Designing a small binder for a DUF3297 family protein

How can a binder grip a surface where greasy side chains lie among lysines and arginines? Covering the nonpolar patches can pay, but charged and polar groups that lose their water need new partners. That is the problem posed by the strands and loops of this site on a DUF3297 family protein from a Betaproteobacteria bacterium.

The target sequence is MTEPTEKPALPDHLSADPRSPHHHPAIFEHDIGIRLNDKERNDVEEYCISEGWVKVPVGNSRDRKGNPLTIKLKGKVEAYYR

The starting binder, an 80-residue miniprotein, is EFYFENFGGFFPPETFIEVVENAFRELRRRGMRLDRENFFRVIREMFDPDQEDAFYDFRRRYERGGWREIERIMRRFERQ

Predicted structure:
């Protein structure tokens, strides 16, 4: 039996935006759970564990460049495969 | 209501409360006083650098009339 790694190790910094340098397509073939301050969230677009934040959308607002407006919520970040 | 006069649909109400509470939690974690200057310092960090205009819009709206709601949340948070 081969034991290939099908689930990459979850990185310190991960983005769901395919244009981000922190995007890792192989990770998104799997179901990912994110907790901020011990509470699970389903609206996280990006996280950084070492810096302690998750990035979430702010309604349907957009910035000056037309990108969705986001906000960084601070705290203890945990990422895991479900 | 007070919310609609000051926010004009900029933040959904639940997002506003969450942002304010998150900022207060961060101030407590850093051992900083829960005051207006420190609050907006943390809030600035919650916006990406390329979203600077959104931060100033947030600050302007809350400085004009949003501080009373922030104070209500702060008092609740301090009792915890």
């Amino acid at each position: 039996m081969t034991e290939p790694t099908e689930k990459p190790a979850l990185p310190d910094h991960l983005s769901a935006d395919p244009r981000s340098p922190h995007h890792h397509p192989a990770i998104f073939e799997h179901d990912i759970g994110i907790r901020l301050n011990d509470k699970e969230r389903n609206d996280v677009e990006e996280y950084c564990i070492s810096e302690g934040w998750v990035k979430v959308p702010v309604g349907n607002s957009r910035d000056r460049k037309g990108n969705p407006l986001t906000i960084k919520l601070k705290g203890k970040v945990e990422a895991y495969y479900r | 209501e007070f919310y609609f006069e000051n926010f004009g649909g900029f933040f959904p109400p639940e997002t506003f409360i969450e942002v304010v509470e998150n900022a207060f939690r961060e101030l407590r974690r850093r051992g900083m006083r829960l005051d207006r200057e420190n609050f907006f310092r943390v809030i600035r960090e919650m916006f990406d650098p390329d979203q600077e205009d959104a931060f100033y819009d947030f600050r302007r709206r809350y400085e004009r009339g949003g501080w009373r709601e922030i104070e209500r949340i702060m008092r609740r948070f301090e009792r915890q």

All structures and effects on binding described here come from computer prediction, and none from experiment. Edits always refer to the binder, and each design is built on, and compared with, the best design so far.

In the starting binder, Phe10 rests on target Leu69, Phe11 on Val58, and Thr15 grazes Val58, while Glu18 pairs with target Arg41 and touches Leu73. What does F10W + F11V + T15V + E18Y do? It is expected to reduce affinity sharply. No reliable complex emerges, so the cause is uncertain, though tyrosine cannot replace the charge facing Arg41.

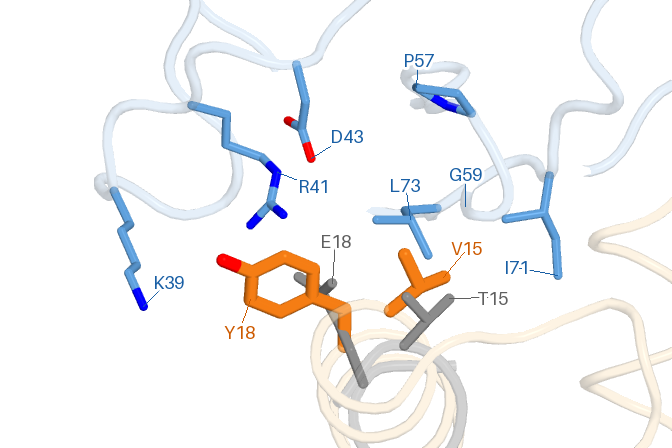
E18Y and T15V near target Arg41, Pro57 and Leu73, with old side chains in gray, new ones in orange and target residues in blue. Here and below, any dashes link polar atoms that lie close in one sampled model; some don't hold up in repeat predictions, and the text doesn't count them.

Binder Asn22 lies against target Leu73 and Lys74 and hydrogen-bonds to the Lys74 backbone. Binder Met46 packs along target Ile71 to Leu73, with a backbone hydrogen bond to Lys72. How does N22A + M46Y fare? A large drop in affinity is expected, and the binder finds no dependable position. Alanine cannot make the amide's hydrogen bond, and tyrosine may crowd the strand.

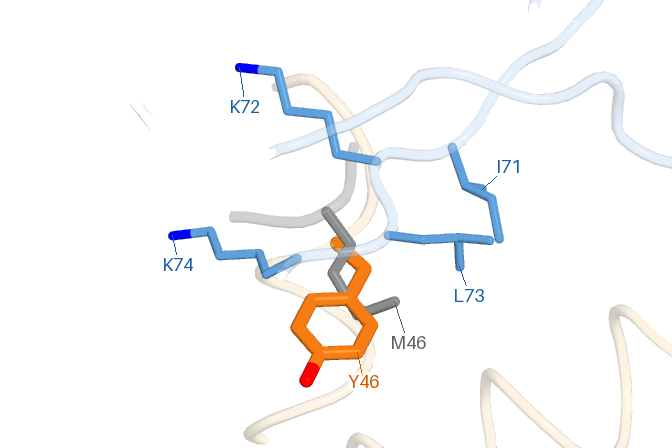
M46Y beside target Ile71, Lys72, Leu73 and Lys74.

What about F11L + E26D + M46L + D53S, where Phe11 meets target Val58, Glu26 meets Lys74, Met46 lines the strand and Asp53 brushes Arg64? Affinity is expected to stay about the same, and the edits are not kept. The binder shifts, but Leu11 still covers Val58 and Leu46 keeps the backbone bond. New contacts from binder Phe10 and Thr15 may offset the loss of Asn22's hydrogen bond.

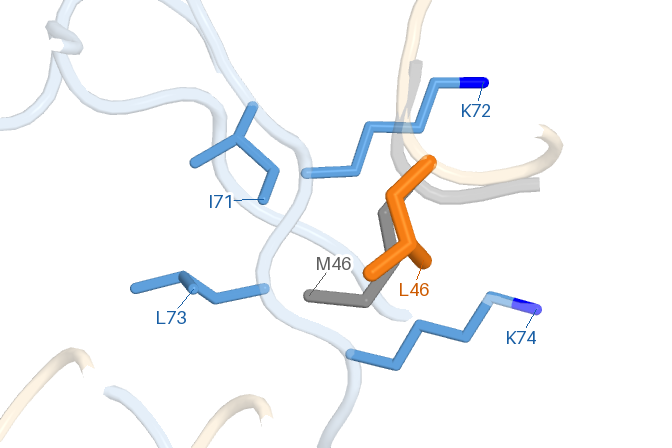
M46L alongside target residues Ile71 to Lys74.

Thr15 skims target Val58, while binder Asn22, Glu26 and Glu45 all meet target Lys74, the last through a salt bridge. What follows from T15S + N22G + E26Q + E45Q? This design is expected to reduce affinity greatly, and it yields no trustworthy structure. Removing both acids and the amide probably leaves Lys74 short of partners, and glycine may also loosen the first helix.

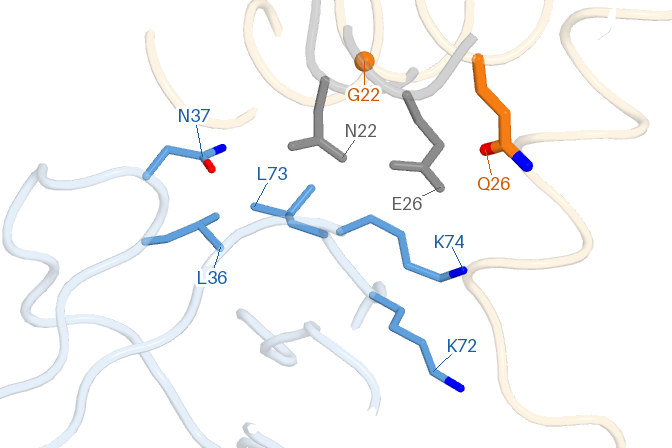
N22G and E26Q near target Leu36, Leu73 and Lys74.

How does T15L + E26D + Q51N + E63A compare, given that Thr15 only skims target Val58, Glu26 leans on Lys74, Gln51 rests on Leu69 and binder Glu63 has no lasting contact? These edits are expected to enhance affinity, and they make the best design so far. Leu15 packs against Val58, Asp26 forms a salt bridge with Lys74, and Asn51 stays on Leu69. Binder Phe11 and Pro12 also reach target Ile71 and Gly59, respectively. Fuller nonpolar cover and the added charge pair plausibly help, though no edit is tested alone.

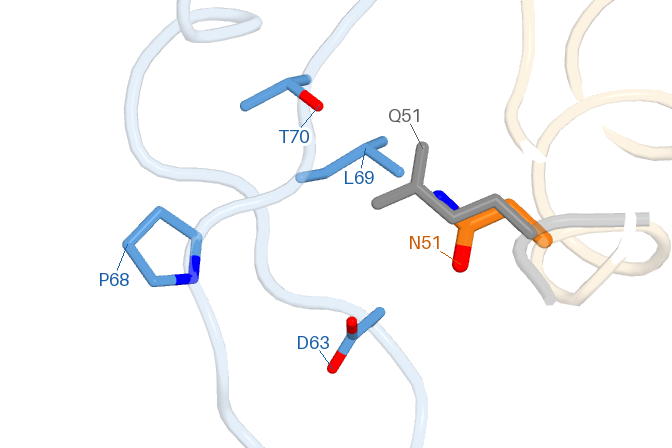
Q51N next to target Asp63, Pro68, Leu69 and Thr70.

Glu18 pairs with target Arg41, Asn22 bonds to the Lys74 backbone, Phe47 covers Leu69 and Ile71, and Ala54 touches Leu69. What is the effect of E18D + N22H + F47L + A54Y? Affinity is expected to fall steeply. Asp18 and His22 preserve the polar links, but Leu47 leaves Leu69, and binder Asp26 and Glu45 lose contacts with Lys74. The bulkier histidine may disturb the arrangement around that lysine.

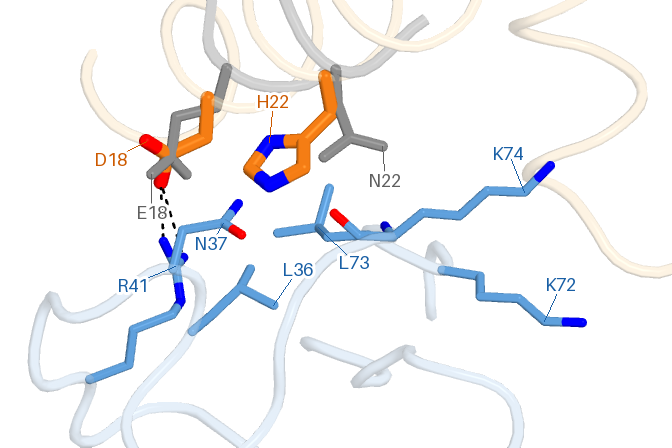
N22H and E18D with target Leu36, Arg41, Leu73 and Lys74.

Asn22 holds the backbone of target Lys74, and Asp26 pairs with its charge. Where does N22D + D26P lead? The expected result is a severe reduction in affinity, without a credible bound pose. Aspartate lacks asparagine's hydrogen-bond donor, while proline removes a charge and probably distorts the helix.

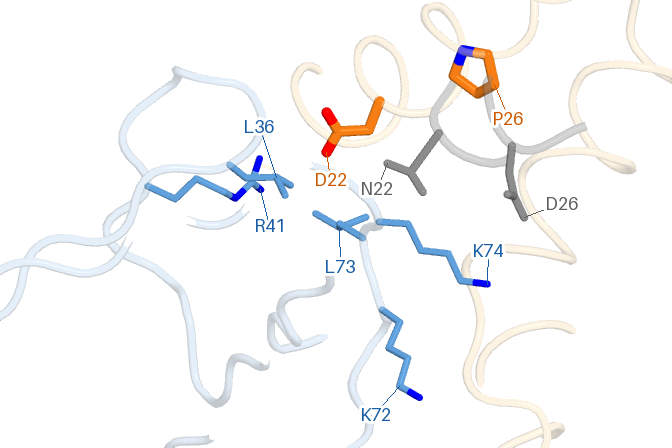
N22D and D26P near target Lys72, Leu73 and Lys74.

What happens with E18I + N51R, which replaces the partner of target Arg41 and a residue resting on Leu69? It is expected to reduce affinity. Ile18 settles on target Leu73 and Arg51 stays on Leu69, but the salt bridge goes, and binder Leu15 comes off Val58. The new packing apparently fails to repay those losses.

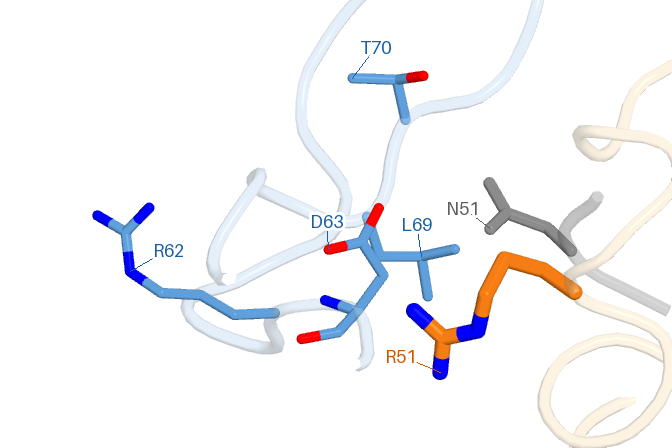
N51R near target Arg62, Asp63, Leu69 and Thr70.

Phe11 and Leu15 share target Val58, with Phe11 also on Ile71, while Asp26 and Asp48 pair with target Lys74 and Lys55. How does F11Y + L15M + D26Q + D48M do? Much lower affinity is expected. Tyr11 loses Ile71, Met15 slips off Val58 and Met48 finds no steady partner. Binder Asp50 takes over Lys55, but neither Gln26 nor Glu45 forms a salt bridge to Lys74, so packing and charge pairing both seem to suffer.

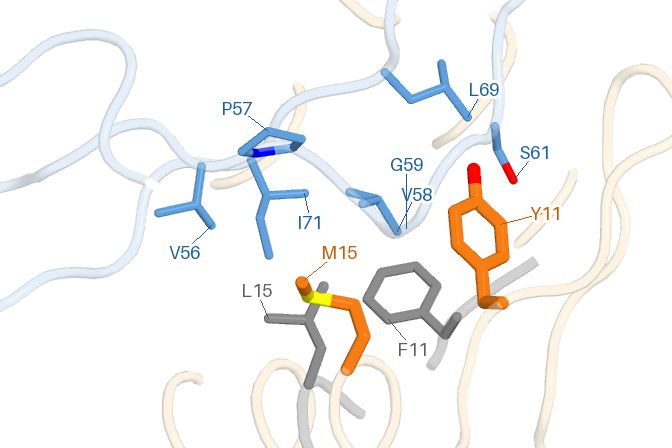
L15M and F11Y around target Pro57, Val58 and Ile71.

Binder Glu1 and Asp50 sit in loops with no steady target contact. What comes of E1Q + D50E? The pair is expected to enhance affinity, so this becomes the best design so far. Neither new residue holds onto the target, and the contacts leave the gain unexplained.

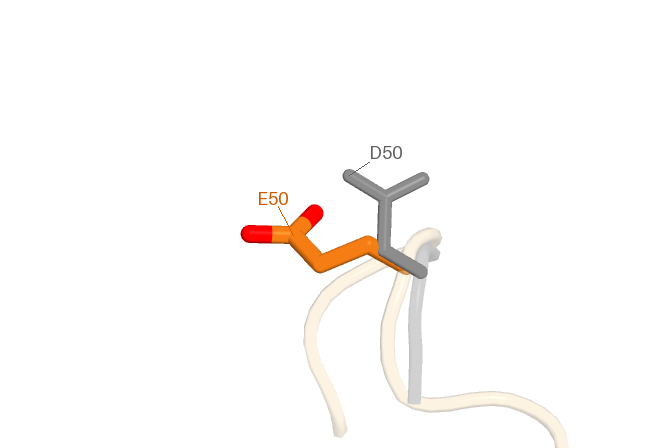
D50E, with no target residue near enough to be drawn.

Leu15 covers target Val58, and binder Glu18, Glu45 and Asp53 pair with target Arg41, Lys74 and Arg64, respectively. What does L15F + E18Q + E45D + D53Y bring? It is expected to reduce affinity drastically, with no convincing complex. Two of the acids are gone and the other is shortened, which likely weakens attraction to this basic surface.

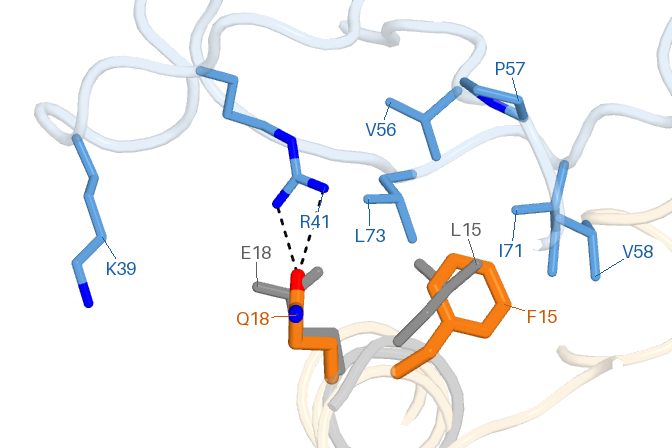
L15F and E18Q near target Arg41, Val58 and Leu73.

Phe11 rests on target Val58, Glu18 pairs with Arg41, and binder Arg30 sits near the like charge of Lys74. How does F11Y + E18R + R30K turn out? A major loss of affinity is expected, and the binder's placement is unresolved. Arg18 would probably repel Arg41, while lysine at position 30 keeps the existing positive charge.

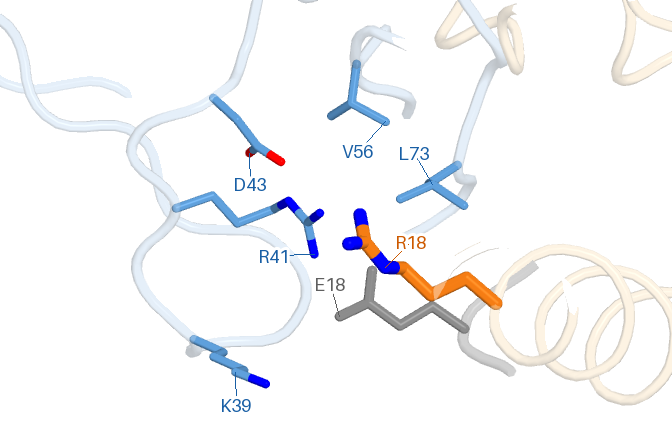
E18R, laid onto the earlier design's pose, near target Lys39, Arg41 and Asp43.

What of E5D + L15T + V20A + N51Q, where Glu5 and Val20 have no lasting target contact, Leu15 sits on target Val58 and Asn51 on Leu69? These edits are expected to reduce affinity. Gln51 keeps Leu69 and adds a hydrogen bond to the backbone of target Thr70, but Thr15 hardly reaches Val58. Thinner nonpolar cover may outweigh the new bond.

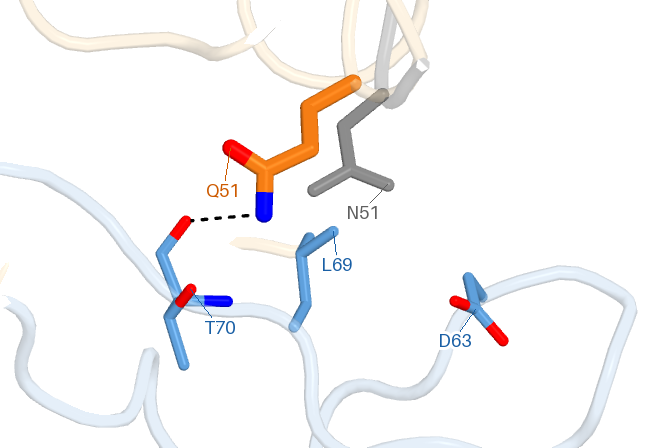
N51Q beside target Asp63, Leu69 and Thr70.

With Phe11 and Leu15 on target Val58 and Glu18 paired with Arg41, how does F11Y + L15N + E18F perform? Affinity is expected to drop sharply. The binder shifts, Tyr11 and Asn15 lose steady contact, and binder Pro12 leaves target Gly59. Phe18 spreads over target Leu36, Arg41 and Leu73, but this evidently cannot replace the salt bridge and the cover on Val58.

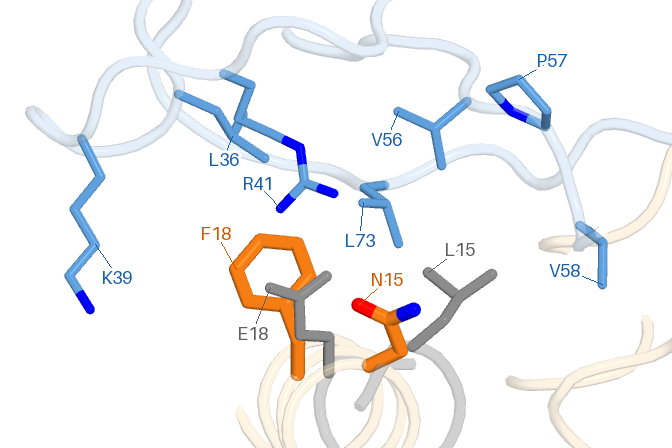
E18F and L15N among target Leu36, Arg41, Val58 and Leu73.

Binder Arg30 and Glu45 present opposite charges to target Lys74. What does R30A + E45W achieve? It is expected to reduce affinity heavily, and no reliable pose appears. Any relief from removing the arginine is probably outweighed by trading a salt bridge for a bulky ring.

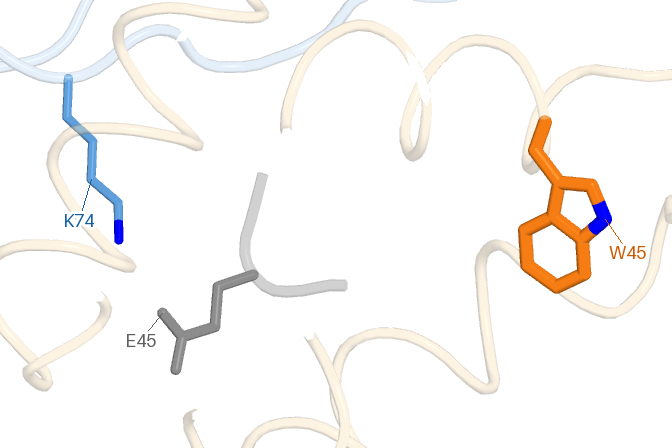
E45W, laid onto the earlier design's pose, beside target Lys74.

What results from L15N + N22W, replacing the leucine on target Val58 and the asparagine bonded to the Lys74 backbone? Far lower affinity is expected. Asn15 merely brushes target Pro57, and Trp22 touches Leu36, Leu73 and Lys74 without making the hydrogen bond. Binder Asp26 and Met46 also lose some packing, suggesting that the large ring disrupts its neighbors' fit.

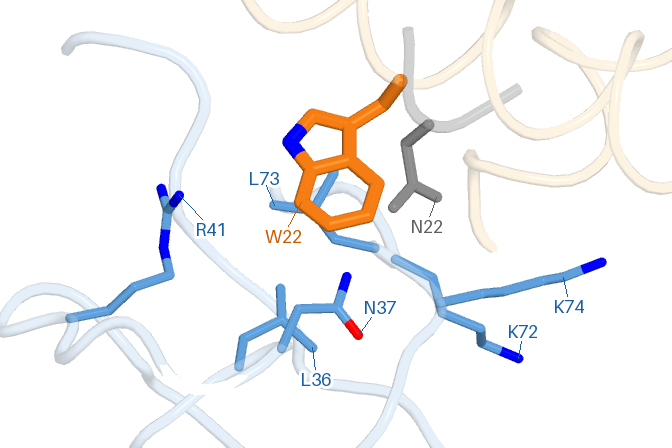
N22W against target Leu36, Leu73 and Lys74.

Glu18 pairs with target Arg41, Val19 touches Ile71, Arg30 lies near Lys74, and Met46 packs on Ile71 and Lys72 with a backbone bond to the latter. How does E18R + V19A + R30K + M46T fare? The design is expected to reduce affinity greatly and gives no dependable structure. Charge reversal opposite Arg41 is again a suspect, though the other edits cannot be separated from it.

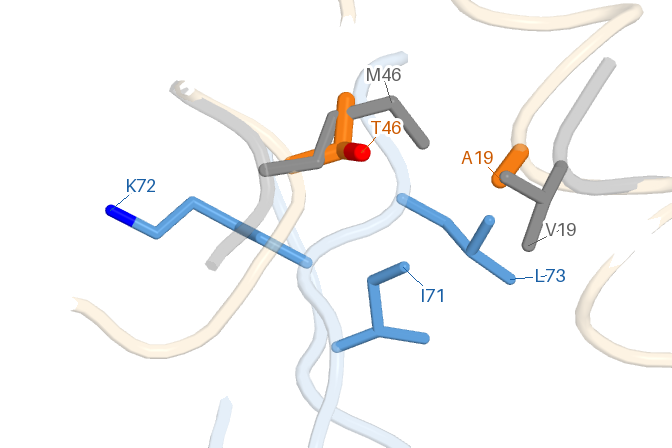
M46T and V19A, laid onto the earlier design's pose, by target Ile71, Lys72 and Leu73.

Leu15 meets target Val58, Phe47 meets Ile71, and Asp53 pairs with Arg64. What does L15V + F47L + D53Y do? A steep decline in affinity is expected. All three new residues touch the same partners, but Tyr53 makes no salt bridge, and binder Pro12 and Ala54 leave target Gly59 and Leu69. Lost charge pairing and looser packing may both contribute.

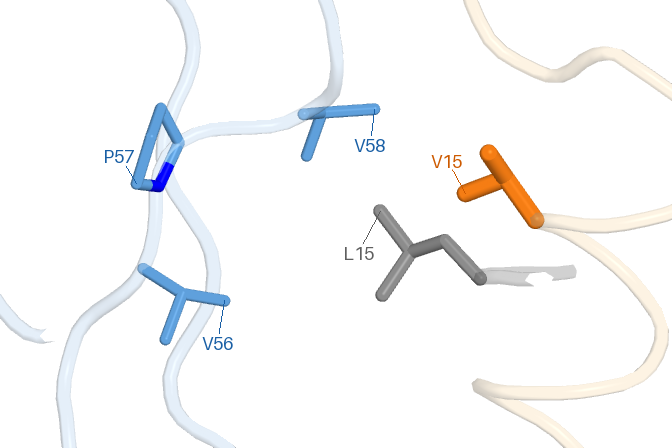
L15V next to target Val56, Pro57 and Val58.

Val19 rests on target Ile71, Ile43 has no steady contact, and Asp48 pairs with Lys55. What is the outcome of V19A + I43M + D48P? It is expected to enhance affinity, and the edits are kept. Ala19 and Met43 only graze Ile71, which binder Phe47 leaves. Pro48 packs on target Lys55 and Thr70, while binder Glu50 takes up the salt bridge to Lys55 and Phe7 reaches Arg64. Proline may steady the loop while its neighbor supplies the charge, although the edits' shares are unknown.

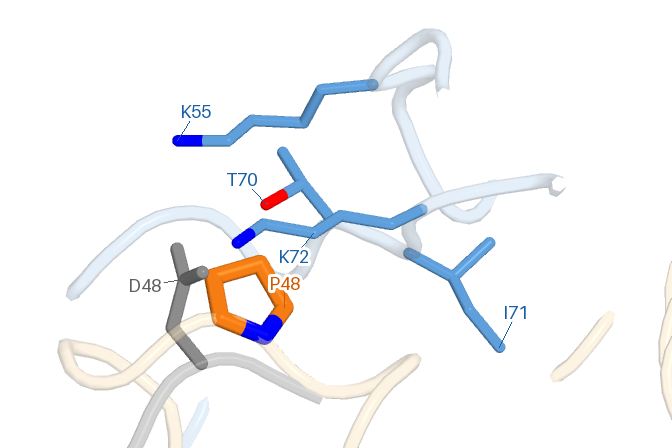
D48P with target Lys55, Thr70, Ile71 and Lys72.

This last design is the best overall, with a confidently modelled interface and much higher expected affinity than the start. It carries E1Q + T15L + V19A + E26D + I43M + D48P + D50E + Q51N + E63A.

Its sequence is QFYFENFGGFFPPELFIEAVENAFRDLRRRGMRLDRENFFRVMREMFPPENEDAFYDFRRRYARGGWREIERIMRRFERQ

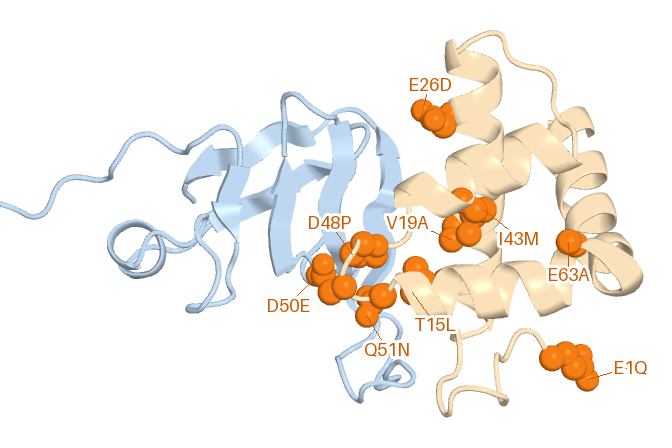
The final complex, with the target in pale blue, the binder in pale orange and side chains that differ from the start as orange spheres.

The predictions favor nonpolar cover over target Val58 and Ile71, supplied by binder Phe11, Pro12 and Leu15. Along the target strand, they favor Asn22 bonded to the Lys74 backbone and a methionine, or perhaps leucine, at binder position 46, whose backbone bonds to Lys72. In the nearby binder loop, Pro48 packs on target Lys55 and Thr70, and Asn51 rests on Leu69 while hydrogen-bonding to Asp63, Pro68 and Thr70.

Around this core they favor acids facing the target's bases: binder Glu18 for Arg41, Asp26 and Glu45 for Lys74, Glu50 for Lys55, and Asp53 and Asp57 for Lys65 and Arg64. They disfavor designs that remove or reverse the charge at binder position 18, replace Asn22, put small polar residues in place of Leu15, or strip acids from around Lys74. Because the edits come in groups, these preferences are inferences, but they suggest that extra bulk is a poor trade for a well-placed salt bridge or hydrogen bond.